# Fitting a minibinder to UDP-N-acetylglucosamine kinase

A lone histidine, its ring able both to pack and to hydrogen-bond, stands among the leucines and isoleucines of a surface patch on bacterial UDP-N-acetylglucosamine kinase. This patch was the target for a 63-residue helical minibinder. All structures and changes in binding described here came from computer prediction, and none was measured experimentally.

Target sequence: MIILIGGASHTGKTNLAQKLLEKYQFPYLSIDHLKMGLIRSGLINVSVDEDEKITLYLWPILKEIIKTAIENHQNLIVEGTYIPFDFEESFSEEYKKEIDYVCLVMTKEYIQDHFNDIKIYANVIEKRLDDSYCTYDHLIKENEYNKRMCSRYGHKIVLIDKDYDIDAIINCHFSKIRCNRI

Starting binder: SDTPELIEDDKQLVVNTQKLVRRIFKDDTPEFMRKLFSFGIYFLEKNGLGDEASIREVSRRVN

Predicted starting complex, target first:
Amino acid sequence: MIILIGGASHTGKTNLAQKLLEKYQFPYLSIDHLKMGLIRSGLINVSVDEDEKITLYLWPILKEIIKTAIENHQNLIVEGTYIPFDFEESFSEEYKKEIDYVCLVMTKEYIQDHFNDIKIYANVIEKRLDDSYCTYDHLIKENEYNKRMCSRYGHKIVLIDKDYDIDAIINCHFSKIRCNRI
Amino acid sequence: SDTPELIEDDKQLVVNTQKLVRRIFKDDTPEFMRKLFSFGIYFLEKNGLGDEASIREVSRRVN
Repeated sequence: MIILIGGASHTGKTNLAQKLLEKYQFPYLSIDHLKMGLIRSGLINVSVDEDEKITLYLWPILKEIIKTAIENHQNLIVEGTYIPFDFEESFSEEYKKEIDYVCLVMTKEYIQDHFNDIKIYANVIEKRLDDSYCTYDHLIKENEYNKRMCSRYGHKIVLIDKDYDIDAIINCHFSKIRCNRI
Repeated sequence: SDTPELIEDDKQLVVNTQKLVRRIFKDDTPEFMRKLFSFGIYFLEKNGLGDEASIREVSRRVN
């Protein structure tokens, strides 16, 4: 069984993946770790801010990892921002039946209430300055874009509204997963 | 449930990923193989398997 966790930065994808690992003992793959491994090793030559190029390099690798895990009867959680919304086109029906996708989406209200924590973290990555709420505006735009695209493709959306309640998310969206441990 | 099976699945994930990267890039040069090894170590460390025994076992399975 494959679980795909999409969503913009800071939607709690990694926390959800970690909690699912703890509950179900599924290994998880962070797409950010795959990306940084390829860049740091010199296997690919892209900047960390070239998202379209990064997706083009990463998806051929990710889809084969997913197919191999299914073929080997292995469970896997894959989480990150580089899962194409049309990802189902990469799989035949035999593979698609083993894949469960959710997209985490922060509401505008949630971003407003937690913006300072998000802004502090984002300042560690890039020095580019502008006079506006560029990082704030980007978070809102990314989450609204993900919501529209996931709705267009009929993907499951998990709204993060007032609080990030990971246990509620698991109970609502993952309660039917068979536990591998008793 | 079995903790050794989970650890084995994590090592096998790294092995499968390195084999796929090698196949996709279609490159066997010594420079590429060094980069692939560095990638494998980074990936093992992020999965809590950066110990020397795990690195040797994964390297054995890839080669």

Each mutant was made from, and compared with, the parent sequence, meaning the best design up to that point.

## The first helix

Leu20Val, in the binder's first helix, was predicted to improve binding greatly and became the parent sequence. With leucine, the binder had no reliable placement on the target, whereas Val20 nestled against target Ile61, Glu64 and Ile65. The shorter, branched side chain may fit this largely greasy helical face where leucine was too long.

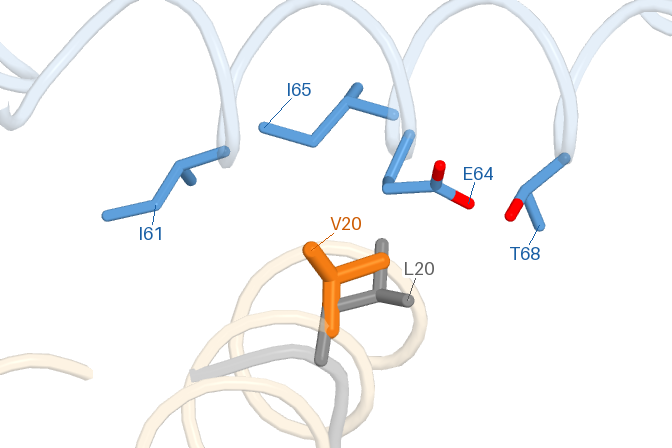
Leu20Val is shown with target Ile61, Glu64, Ile65 and Thr68, with the old side chain gray, the new one orange and target residues blue. The close-ups each come from a single predicted structure, whose polar contacts are dashed; the text goes by what most predictions agree on, which may be fewer bonds.

Gln12Ile left predicted binding about the same and was not kept. Both side chains only grazed Gln74 in a target loop, so the added hydrophobic surface probably had little to bury itself against.

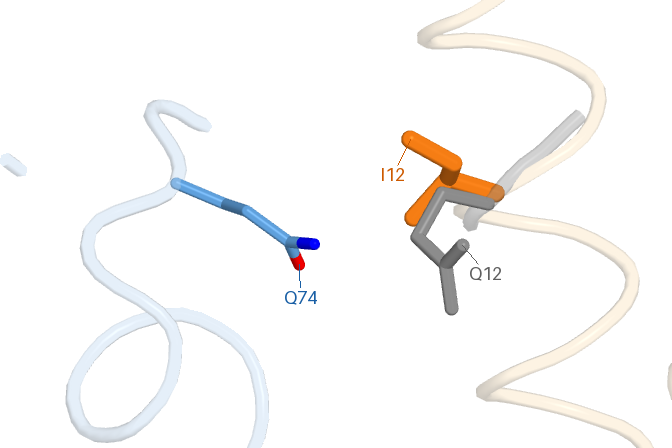
Gln12Ile is shown beside target Gln74.

## Where the binder helices meet the target helices

Leu36Tyr, in the binder's second helix, gave a far poorer predicted binder and was discarded. Leu36 had only brushed target Leu43, yet the mutant could not be placed with confidence. So slight a contact does not explain the loss, though the larger ring might have disturbed the binder's own packing.

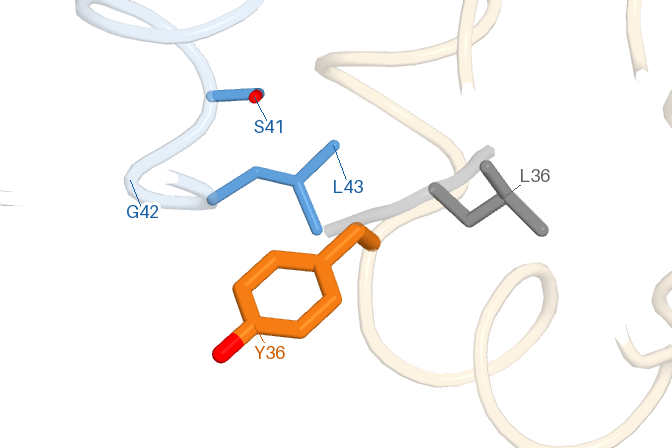
Leu36Tyr is laid onto the parent's pose near target Ser41, Gly42 and Leu43.

Thr17Val performed on a par with the parent sequence in silico, so threonine stayed. These similarly shaped side chains both rested on target Ile65 from the first helix, suggesting that the hydroxyl mattered little.

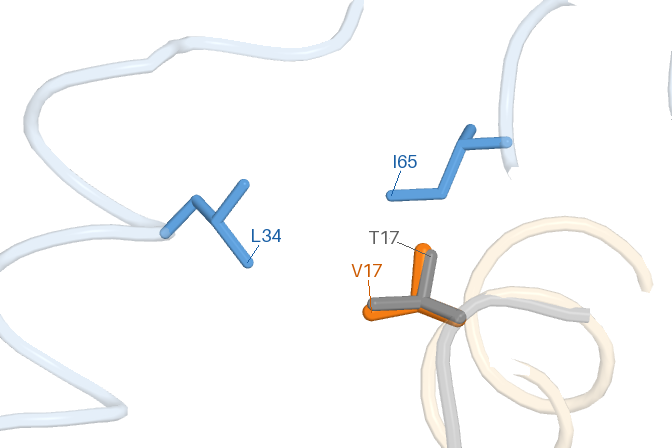
Thr17Val appears with target Leu34 and Ile65.

Predicted binding was weaker with Tyr42Thr, which was dropped. From the second helix, the tyrosine had lain across target His33, Met36, Gly37 and Arg40, while threonine scarcely reached His33. Glycine leaves an open spot on a helix surface, and a broad ring probably covered it better than a short side chain could.

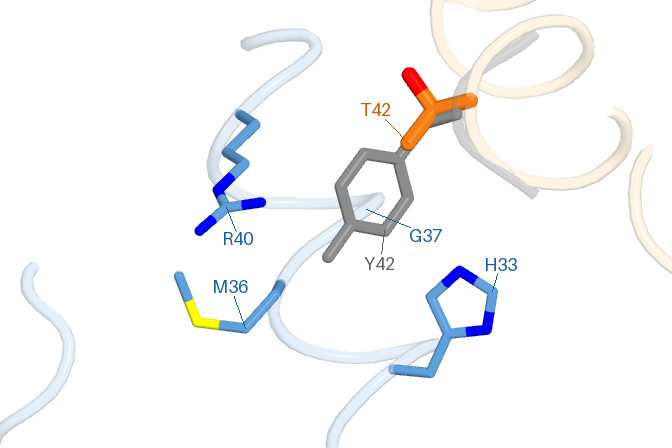
Tyr42Thr is drawn with target His33, Met36, Gly37 and Arg40.

Thr3Ser/Phe43Leu outperformed the parent sequence in silico, and both replacements were carried forward. In the binder's opening loop, serine kept a hydrogen bond to target Gln25, without threonine's packing or backbone hydrogen bond in this model. In the second helix, Phe43 had touched target Leu29, His33 and Leu34, whereas leucine met only His33. These sparser contacts do not explain the gain, and neither replacement was tested alone.

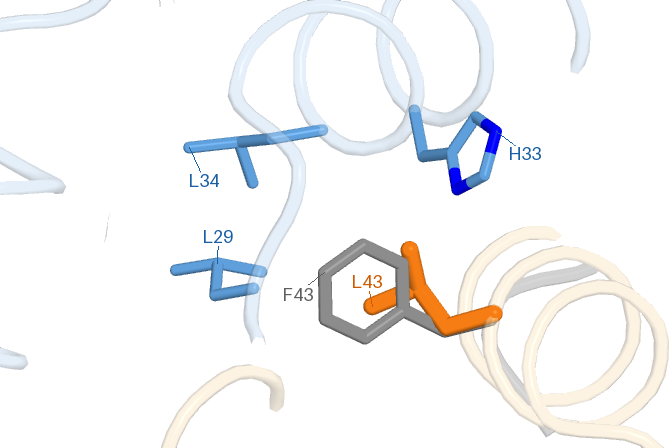
Phe43Leu is shown with target Leu29, His33 and Leu34.

Lys35Ala/Phe39Val was predicted to impair binding severely and was rejected. Binder Lys35 had lain along target Ser41, Gly42 and Leu43, and binder Phe39 against target Leu34, Gly37, Leu38 and Leu43. The mutant had no dependable pose. Shortening both side chains plausibly removed too much packing where the target helix runs into a loop, but this mutant could not separate their effects.

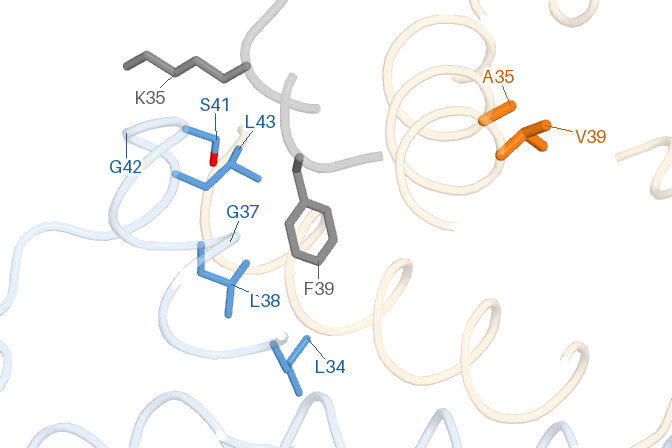
Lys35Ala/Phe39Val is laid onto the parent's pose with target Leu34, Gly37, Leu38, Ser41, Gly42 and Leu43.

## Around the target strand and its neighbors

Asp10Trp made no appreciable difference to predicted binding and was set aside. The aspartate, in the first helix, had skimmed target Pro27 and Tyr28, while tryptophan packed against both and against target Leu21. More contact did not by itself make a better design.

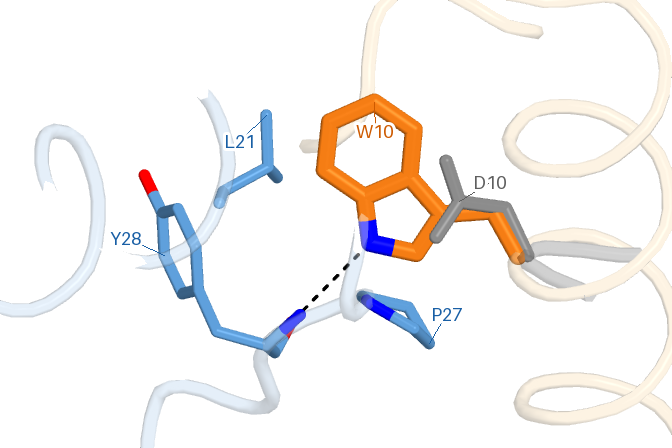
Asp10Trp appears beside target Leu21, Pro27 and Tyr28.

Asp2Asn/Phe39Val roughly matched the parent sequence in silico and was not adopted. Binder Asp2 had brushed target Gln25, and asparagine brushed target Leu21 as well. Val39 kept target Gly37 and Leu38 but lost Leu34 and Leu43. Binder Phe25 also left target Ile44, and binder Lys35 left target Gly42. Since valine was tolerated here, the earlier collapse probably arose from Lys35Ala or from the combined shortening.

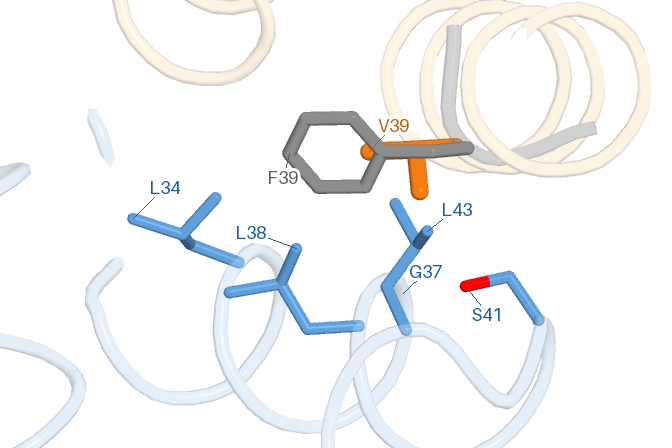
Phe39Val is drawn with target Leu34, Gly37, Leu38, Ser41 and Leu43.

With Leu13Met, predicted binding was essentially unchanged, and leucine remained. It had bridged Leu29 and Leu76 on the target's strands, whereas methionine held only Leu29. Binder Asp10 meanwhile settled onto target Pro27, so small losses and gains may have balanced.

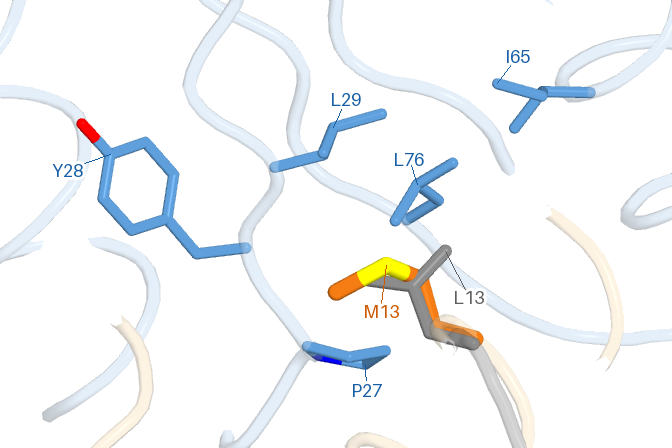
Leu13Met is shown among target Pro27, Tyr28, Leu29, Ile65 and Leu76.

Ser1Thr was neither a better nor a poorer predicted binder and was not retained. Serine had lightly touched target Gln25, and threonine made no lasting contact, as might be expected at a mobile chain end.

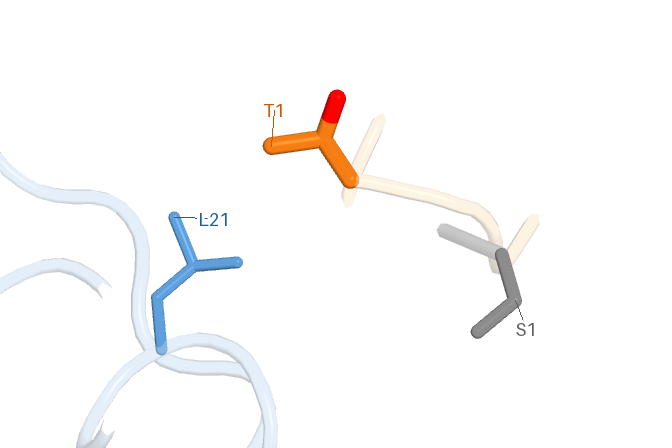
Ser1Thr is shown near target Leu21, with the old binder laid onto the new pose.

Asp10Lys made predicted binding stronger and entered the parent sequence. Where aspartate had grazed target Pro27 and Tyr28, lysine grazed Leu21 and Pro27, so the contacts offer no clear explanation. Tryptophan had also removed the negative charge, without benefit. Lysine's positive charge may therefore have helped, perhaps by easing repulsion within this acidic stretch of the binder.

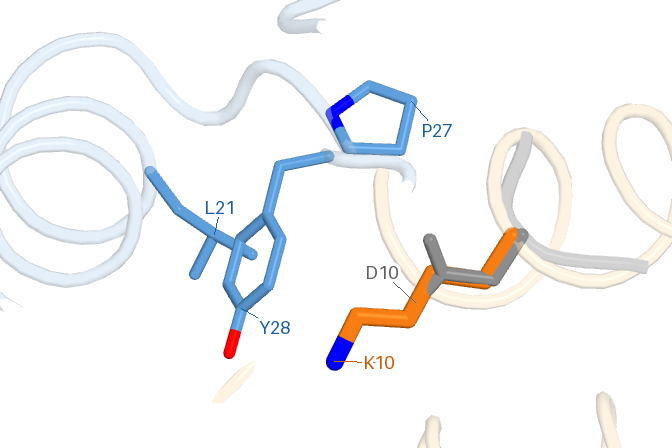
Asp10Lys appears with target Leu21, Pro27 and Tyr28.

Leu13Val/Phe39Leu performed about as well as the parent sequence in silico and went no further. Val13 retained target Leu29 and Leu76 and added Pro27, while Leu39 kept target Gly37 and Leu43 but gave up Leu34 and Leu38. Binder Phe25 shifted from target Ile44 to Leu43, and binder Ser38 gained target Ser41. The interface apparently adjusted around the smaller hydrophobic side chains.

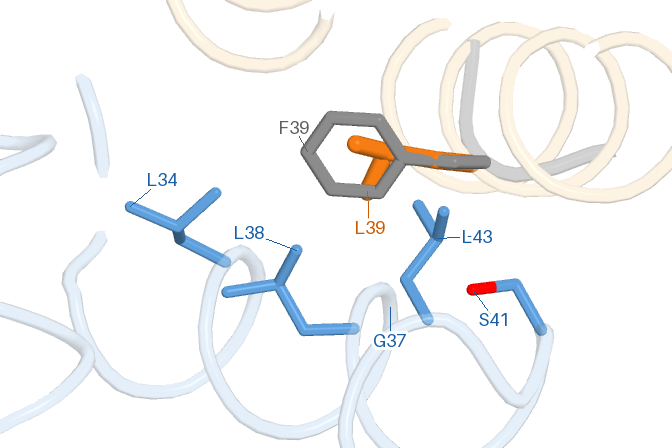
Phe39Leu is drawn with target Leu34, Gly37, Leu38, Ser41 and Leu43.

## The polar edges

Asp2Glu/Arg23Lys had little effect on predicted binding, and the parent sequence stood. Either acid at binder position 2 merely skimmed target Leu21 and Gln25. Binder Arg23 had formed a salt bridge with target Glu64, whereas lysine found no steady partner. Exposed ion pairs compete with water, which may be why this one seemed dispensable.

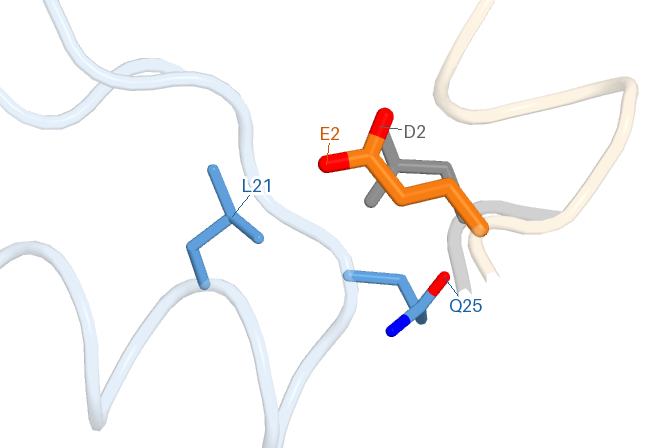
Asp2Glu is shown beside target Leu21 and Gln25.

Predicted binding also held level with Ser3Thr/Asp9Gly, which was not kept. In this parent's model, Ser3 made both backbone and side-chain hydrogen bonds to target Gln25, and threonine preserved them and added packing. Gly9 lost the aspartate's salt bridge to target Arg181 and most of its contact with target Pro27. The effects could both have been small, or could have cancelled.

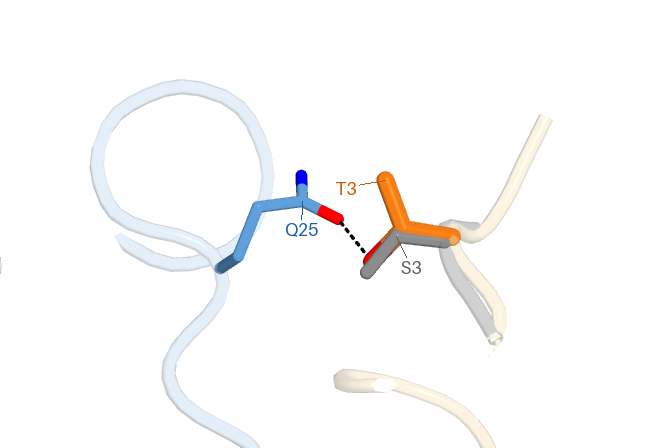
Ser3Thr appears with target Gln25.

## Beside the target histidine

Lys46Thr was a comparable predicted binder, so lysine stayed. Both side chains leaned on target His33 from the second helix, although binder Leu43 lost its contact with that ring in the mutant. A long, charged side chain appeared unnecessary here.

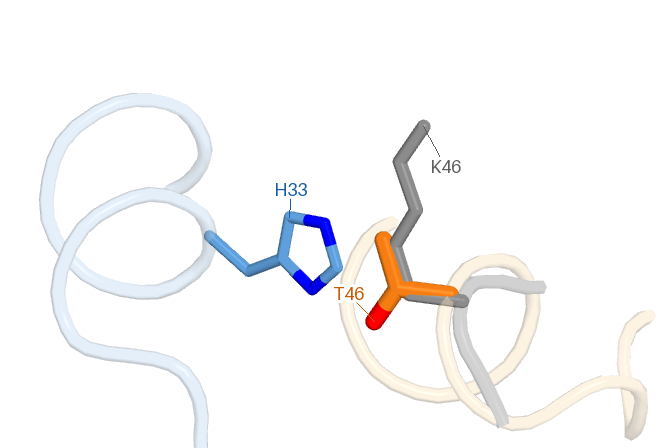
Lys46Thr is drawn beside target His33.

Gln12Lys/Leu43Ile was predicted neither to improve nor to impair binding appreciably and was not carried forward. Lys12 packed against target Gln74, which glutamine had hardly reached, and Ile43 met target His33 as leucine had. Binder Phe25 also gained target Leu43, but the added contacts brought no evident benefit.

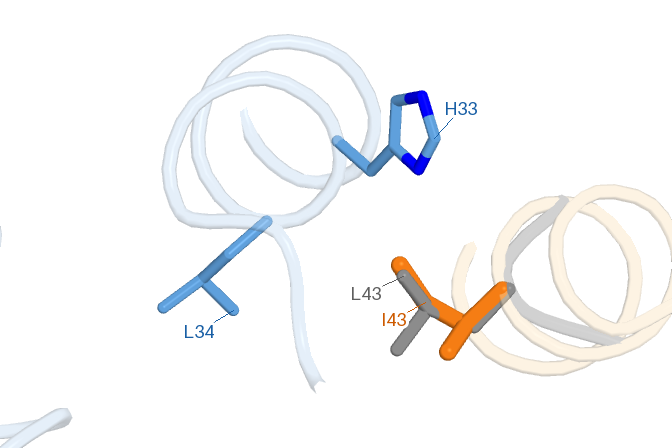
Leu43Ile is shown with target His33 and Leu34.

## The whole interface

The best design carried Thr3Ser/Asp10Lys/Leu20Val/Phe43Leu. It was a far better predicted binder than the start, with a confidently modelled interface.

Final binder: SDSPELIEDKKQLVVNTQKVVRRIFKDDTPEFMRKLFSFGIYLLEKNGLGDEASIREVSRRVN

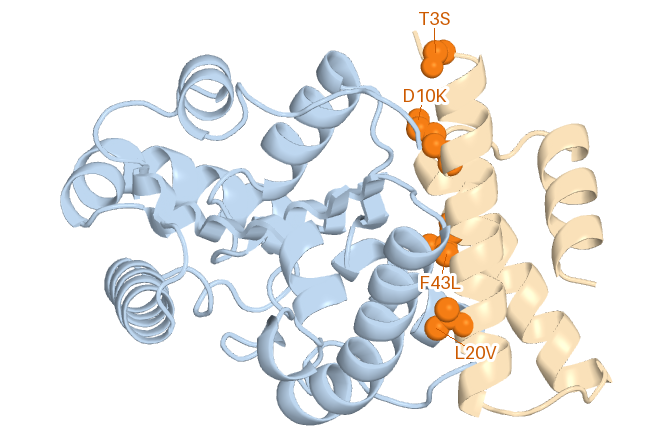
The final complex is shown with the target pale blue, the binder pale orange and side chains that differ from the start as orange spheres.

On the binder's first helix, the predictions favored compact valine over leucine at position 20, against target Ile61, Glu64 and Ile65. Position 13, over the target's strands, accepted each hydrophobic side chain tried, and position 10 did best with lysine despite little direct contact. Binder Leu6 added packing around target Phe26 and Pro27, and binder Asn16 hydrogen-bonded to target Gln74, though neither was varied.

On the second helix, the predictions favored a broad ring such as Tyr42 across target His33 and Gly37, a hydrophobic residue at position 39, and the long Lys35 beside the target loop. Leucine at binder position 43 was favored together with serine at position 3, which hydrogen-bonded to target Gln25. The salt bridges seemed less important than this packing. The changes to avoid, by these predictions, were restoring leucine at binder position 20, placing tyrosine at 36, trimming Tyr42 to threonine, and shortening Lys35 and Phe39 together.